A binder for this site on enamine/imine deaminase from Pseudomonadota faces a mixed surface. Acidic and basic side chains lie among the hydrophobic groups of several helices, so covering the nonpolar parts means accommodating the charges beside them. The nanobody variants below are each compared with the current lead. All structures and binding effects come from computation, with nothing measured.

Target sequence: MEIKRFLIEDQMKPVSHYCHSVRAGELIWVSGIVGMTADGHIPEDTKSQFDIALDAMDVCLRAAGGRPHTVTKVQIFLTDISERGLINPAREVYFGEHRPASTLVEVSALVDPRMKVEIECMGIAV

Starting nanobody: QVQLQESGGGLVQAGGSLRLSCAASERTFYPSYMGWYRQAPGKEREFVATIYLFGRTKYADSVKGRFTISRDNAKNTVYLQMNSLKPEDTAVYYCAAIDILEGKLEYYWGQGTQVTVSS

Here is the predicted structure of the unmutated complex.
Amino acid sequence: MEIKRFLIEDQMKPVSHYCHSVRAGELIWVSGIVGMTADGHIPEDTKSQFDIALDAMDVCLRAAGGRPHTVTKVQIFLTDISERGLINPAREVYFGEHRPASTLVEVSALVDPRMKVEIECMGIAV
Amino acid sequence: QVQLQESGGGLVQAGGSLRLSCAASERTFYPSYMGWYRQAPGKEREFVATIYLFGRTKYADSVKGRFTISRDNAKNTVYLQMNSLKPEDTAVYYCAAIDILEGKLEYYWGQGTQVTVSS
């Protein structure tokens, strides 16, 4: 079984020892993605950060052969769980009728104090 | 199969504005990127602008500050607002839906709409 590792040119470069997504056979893992643009800009609000993170997650997933409807599990980390309603519309648009298994939790911190949301996923290649 | 239909092209004087639209025929088709490319007579097709599903954009340097791309996901439609048009913007403008398959870009093209900017 071949393992393929993806680094996508127009995404934020990894600052540690990891890659954007991994594929093993049909299985896909996408690294945790925060709401920061490739040039380092972080919007102040959670919704804008989530939109950025979700767009980047989609690129990394598709690069490994996945699609929104083939996501099996999503994990979302918020620094303020009371804001979970702000991200629901984008989740509904992205996944549509193909609702993945999901974990959504509050965490005490992300890697940078300005960061309010991080998302990662697993899926299956088409 | 998806079909992309452009509209909004035409003749305009330099300094003027036009708004292009592109609608996808298949409602279940949701590409990662949608965008605009253009081709002037005798030249290669060139990038103008793209927009991601949730609004991230990229622009060619030649159009930054003058052109704005937007999308309406409910209508599966992308728009290009072109302001401060110059004769150099004269081209056939093509809508593109862009998907990523195993690290490769796959393009689905519209038939194009002519934009002519008179000096």

Residues are numbered sequentially along each chain, without an antibody numbering scheme.

The first design carries L101V in CDR3, where the binder's Leu101 only grazes target Arg62 and Arg67. Predicted binding is essentially unchanged, and the start remains the current lead. Valine still brushes Arg67, suggesting that little depends on leucine's extra carbon.

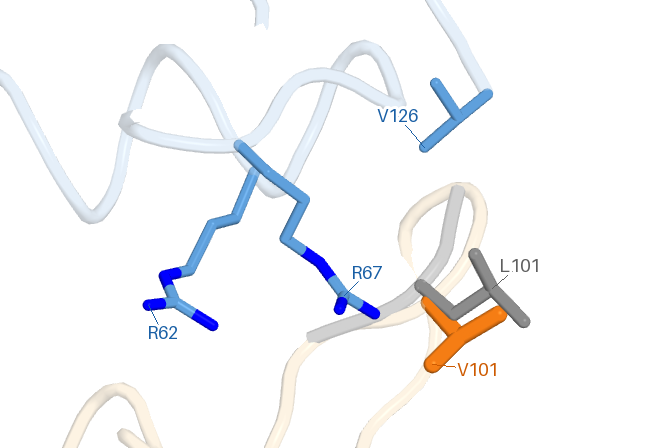
L101V near target Arg62 and Arg67, with the old side chain gray, the new one orange and target residues blue. Here and below, any dashes link polar atoms that lie close in one sampled model; the text follows the consensus of the predictions, so the two can differ.

L101E puts an acid in place of the same leucine, beside the same target arginines. This design ranks lower. Although the charges look complementary, there is no reliable pose to explain the result.

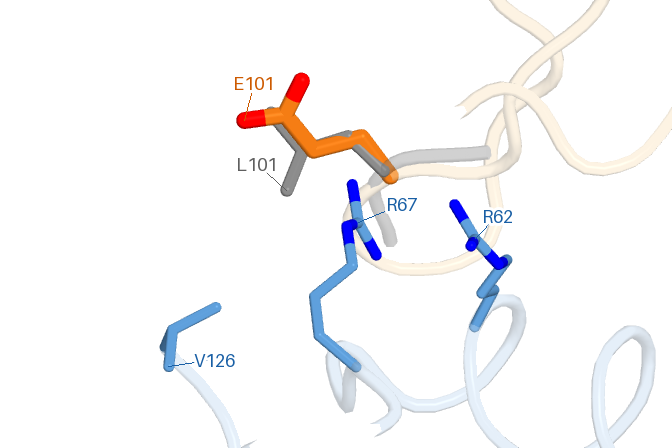
L101E near target Arg62 and Arg67.

F54D alters CDR2, where Phe54 lies against target Asp51, Leu54, Asp55, Ala90, Val93 and Tyr94 and makes a backbone hydrogen bond to Asp55. The mutation is expected to hurt. Its geometry is uncertain, but aspartate probably sacrifices nonpolar packing while bringing negative charge toward the target's acids.

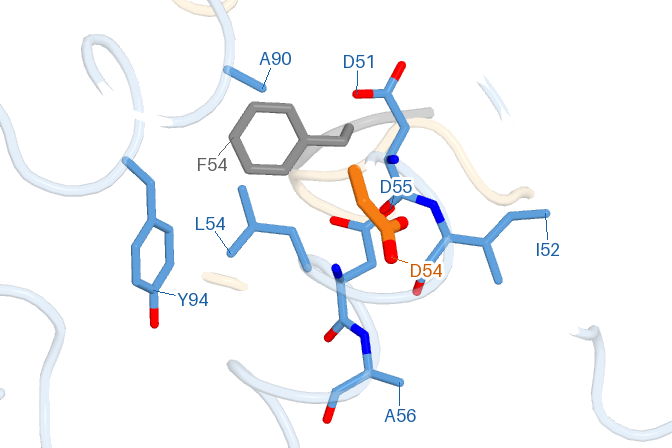
F54D laid onto the earlier pose, with target Asp51, Leu54, Asp55 and Tyr94.

R56K exchanges one base for another in CDR2, where Arg56 makes marginal contact with target Ala38 and Asp55. The ranking holds about level, and the mutation is not kept. Lysine cannot be placed with confidence, though as another long cation it plausibly behaves much like arginine.

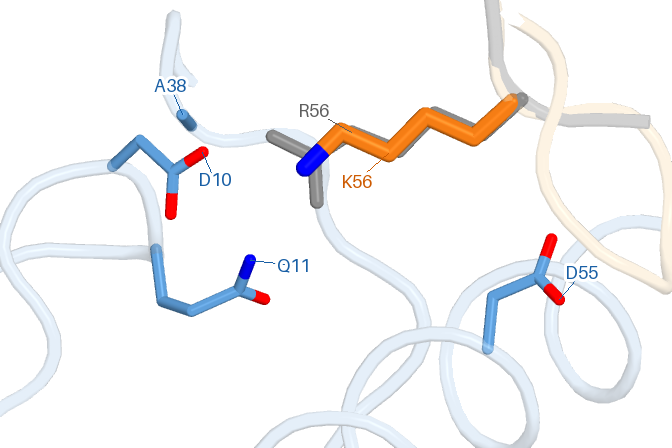
R56K near target Ala38 and Asp55.

In CDR1, S32E enlarges a serine that skims target Asp58, Val59 and Arg62. It is predicted to diminish binding. No dependable pose emerges, so crowding and repulsion from Asp58 remain only possibilities.

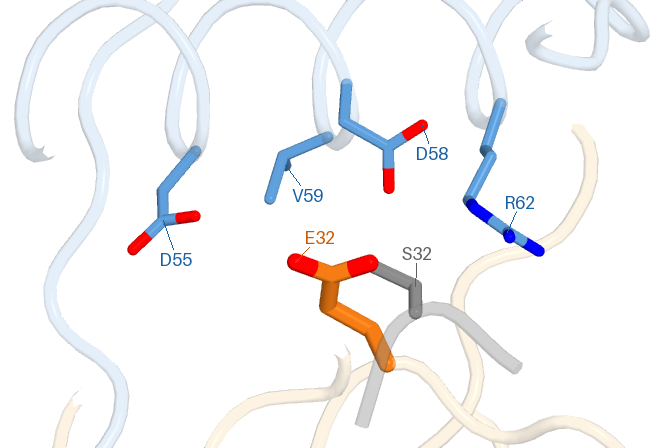
S32E near target Asp58, Val59 and Arg62.

I100V trims a CDR3 isoleucine that rests on target Val59, Arg62 and Ala63. The design ranks about the same, leaving the current lead in place. The new contacts are unresolved, but valine may preserve enough of the branched, hydrophobic shape.

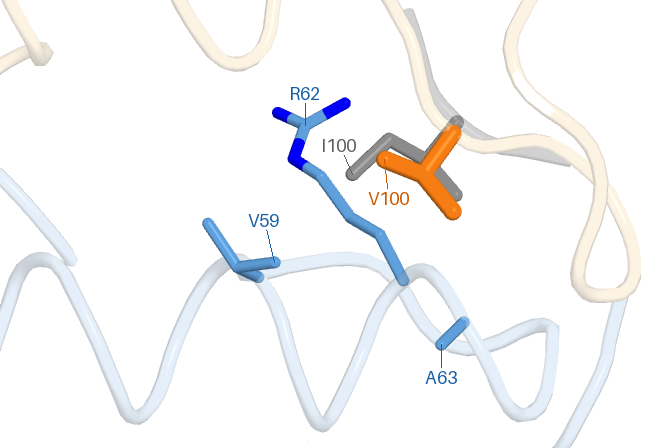
I100V near target Val59, Arg62 and Ala63.

Y52N replaces the CDR2 tyrosine that packs against target Asp55 and Val59. The modelled interface deteriorates. The pose is uncertain, though a small amide is unlikely to cover the surface that the ring does.

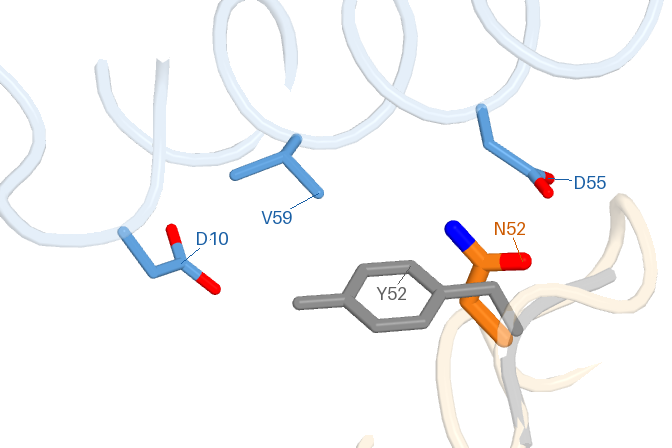
Y52N laid onto the earlier pose, with target Asp55 and Val59.

R56T puts a short, hydroxyl-bearing residue where the binder's arginine lightly touches target Ala38 and Asp55. This is predicted to boost binding, and the design becomes the current lead. Thr56 packs against target Asp55 and hydrogen-bonds to it through both backbone and side chain. A compact donor seems to suit this carboxylate better than a flexible cation such as arginine or lysine.

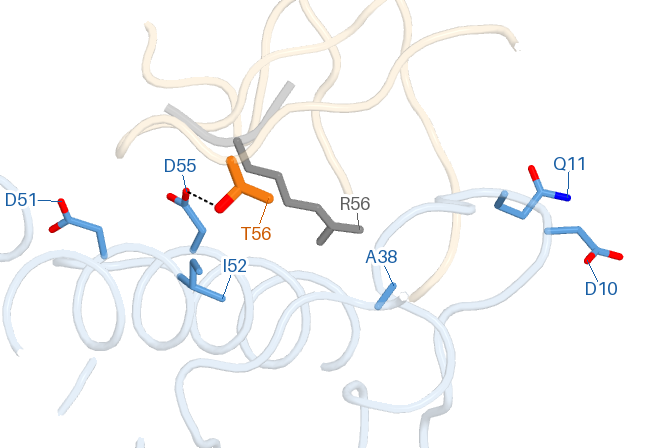
R56T near target Ala38, Asp51 and Asp55.

On this background, L101R replaces the binder leucine that just reaches target Arg62. The ranking hardly moves, so the current lead stays. Arg101 sits near the like charge of target Arg67, which its flexibility may make tolerable.

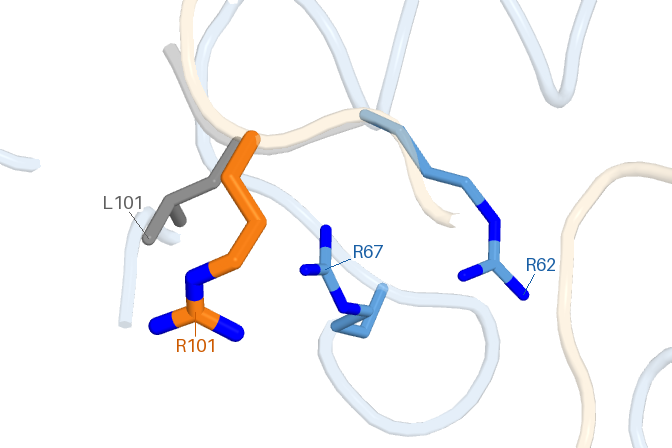
L101R near target Arg62 and Arg67.

F54Y adds a hydroxyl to the binder ring lodged among target Asp51, Leu54, Asp55, Ala90, Val93 and Tyr94. The design ranks far lower. With no trustworthy pose, one inference is that this niche has neither room nor a hydrogen-bond partner for the hydroxyl.

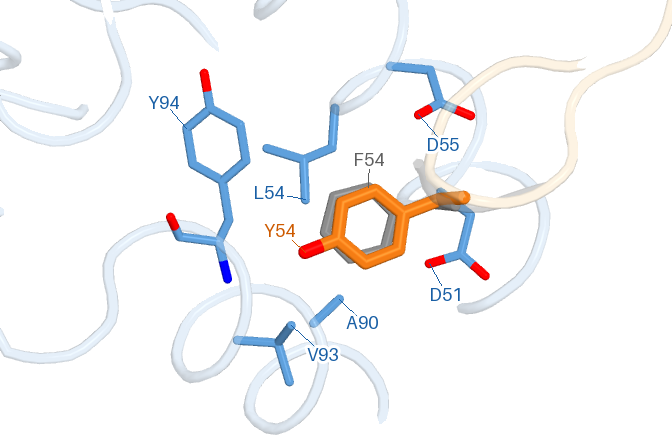
F54Y among target Leu54, Ala90, Val93 and Tyr94.

Y52I and L53R come together in CDR2. Tyr52 lies against target Asp55 and Val59, while Leu53 contacts target Tyr94 and bonds to Asp55 through its backbone. The pair is expected to hurt. Binder Ile52 packs only against Asp55. Arg53 keeps the backbone bond and adds one to the backbone of target Val93, and binder Tyr33 gains a hydrogen bond to target Asp10. Lost hydrophobic packing may outweigh these bonds, though neither mutation can be blamed alone.

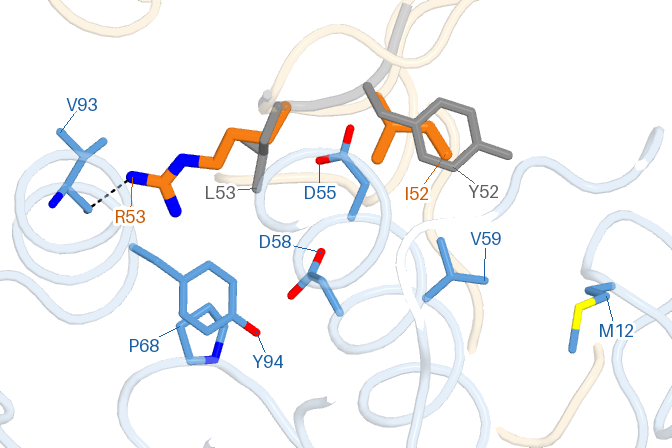
Y52I and L53R near target Asp55, Val59, Val93 and Tyr94.

F54L and D99K change the binder phenylalanine nestled against the target helices and the CDR3 aspartate that forms salt bridges with target Arg62 and Arg67. Predicted binding stays about level, and neither is kept. The pose shifts: the new leucine retains target Leu54 and Asp55, while Lys99 finds no stable partner. Binder Tyr33 and Tyr52 gain hydrogen bonds to target Asp10 and Gln11, respectively, but binder Gly55 loses its bond to Asp55 and Ile100 leaves Arg62. The gains may offset the losses.

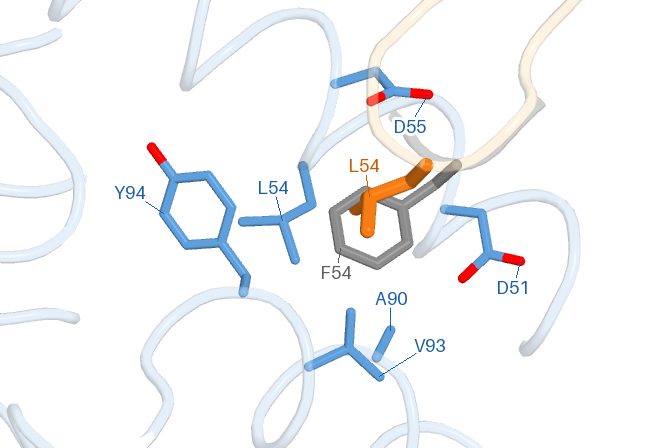
F54L among target Leu54, Asp55, Val93 and Tyr94.

I100V and L101R are now combined, replacing the isoleucine on target Val59, Arg62 and Ala63 and the leucine at the edge of Arg62. The modelled interface improves, and both pass into the current lead. Val100 contacts target Met12 in place of Val59 and keeps Arg62 and Ala63, while Arg101 lies near target Arg67. Each mutation alone was about neutral, I100V on the starting background, so the benefit may depend on a joint adjustment of the loop.

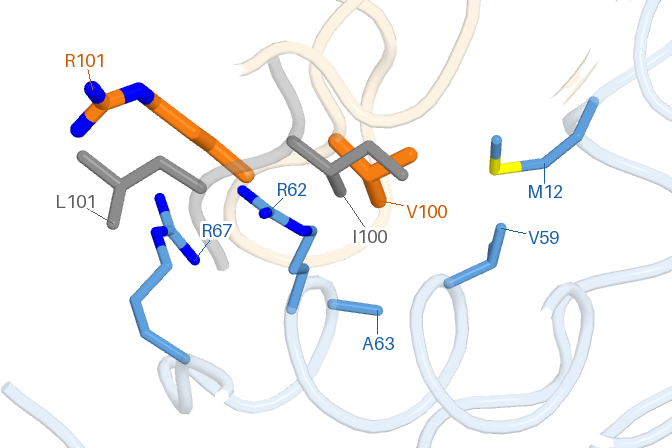
I100V and L101R near target Met12, Arg62, Ala63 and Arg67.

S32H introduces a ring where the binder's serine grazes target Asp58, Val59 and Arg62. It ranks lower. His32 packs against these residues and target Asp55, with hydrogen bonds to Asp58 and the Asp55 backbone. However, binder Tyr52 loses target Val15 and Val100 loses target Met12. Bulk here may disturb neighbouring contacts, which would also fit S32E.

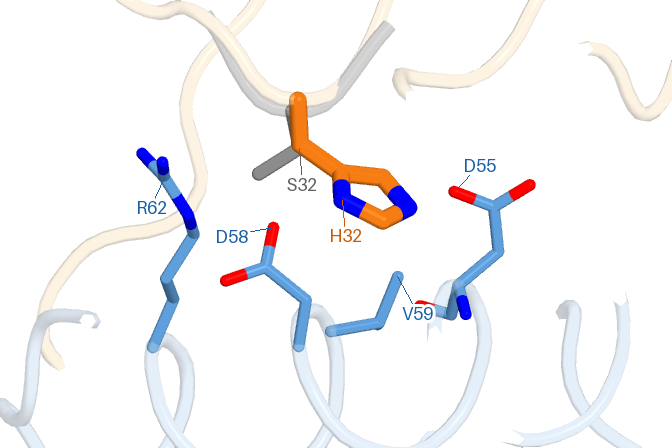
S32H near target Asp55, Asp58, Val59 and Arg62.

P31L replaces a CDR1 proline that has no persistent contact with the target. The mutation is expected to help and joins the current lead. Leu31 makes a backbone hydrogen bond to target Arg62, although binder Glu102 loses its backbone bond to target Ala63. Releasing proline's constraint on the main chain may matter more than the leucine side chain itself.

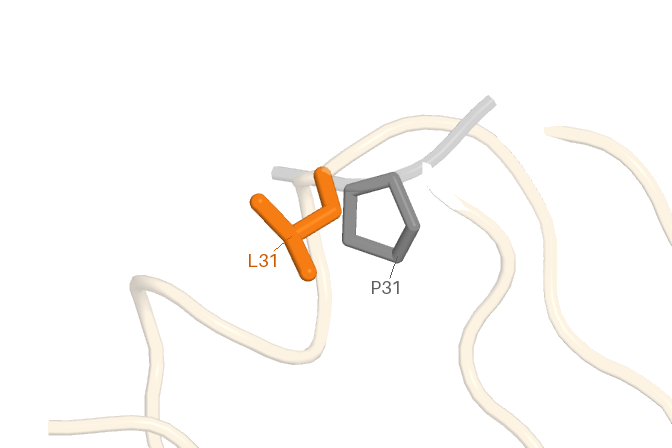
P31L, with no target residue close enough to be drawn.

Y33N and K58V change a CDR1 tyrosine without steady target contact and a CDR2 lysine that brushes target Pro14. Together they are predicted to diminish binding. Asn33 only skims target Asp58 and Val59, Val58 packs against Pro14, and binder Glu102 regains its bond to Ala63. Binder Val100 loses target Arg62, which may contribute, but the effects of the two mutations cannot be separated.

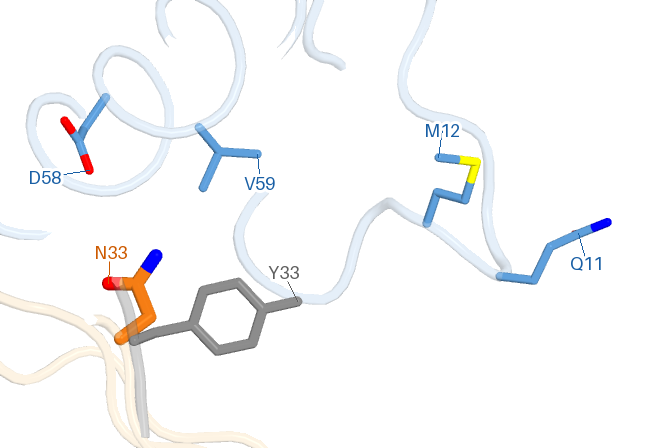
Y33N near target Asp58 and Val59.

V100W and Y107L alter CDR3, where Val100 sits on target Met12, Arg62 and Ala63 and Tyr107 lightly touches target Gln11. The modelled interface deteriorates. Trp100 trades Met12 for target Ile8 and adds a backbone bond to target Arg67, Leu107 has no lasting contact, and binder Tyr52 bonds to target Asp10. The large indole may reseat the loop unfavorably, though losing Tyr107 could also matter.

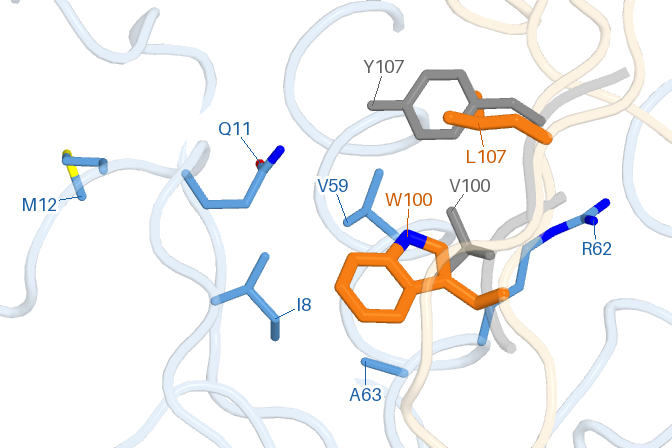
V100W and Y107L near target Ile8, Gln11, Met12 and Arg62.

The best design overall carries P31L, R56T, I100V and L101R. It ranks far higher than the start, and its interface is predicted with confidence.

Final nanobody: QVQLQESGGGLVQAGGSLRLSCAASERTFYLSYMGWYRQAPGKEREFVATIYLFGTTKYADSVKGRFTISRDNAKNTVYLQMNSLKPEDTAVYYCAAIDVREGKLEYYWGQGTQVTVSS

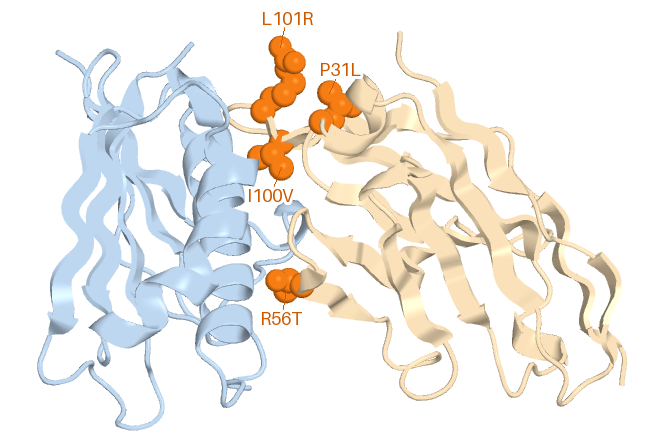
The final complex, with the target pale blue, the binder pale orange and side chains that differ from the start as orange spheres.

The predictions favor a CDR2 that surrounds target Asp55 with hydrogen bonds, from the backbone of binder residues 53 to 56 and the hydroxyl of Thr56. Beside these, they favor Tyr52 over target Val15 and Val59, and Phe54 against target Leu54, Ala90, Val93 and Tyr94. In CDR1, the preferred arrangement is a small residue at 32 and a backbone at 31 able to bond to target Arg62.

In CDR3, the favored design pairs Arg101 with a compact Val100 on target Met12, Arg62 and Ala63, while Leu105 covers target Gln11 and Met12. Binder acids meet the target's bases, Asp99 with Arg67 and Glu102 with Lys4 and Arg23, though neither acid is tested alone. The predictions argue against aspartate and especially tyrosine at binder position 54, a small polar residue at 52, larger side chains at 32 and glutamate at 101. They also caution against adding hydrogen bonds at the expense of existing hydrophobic packing.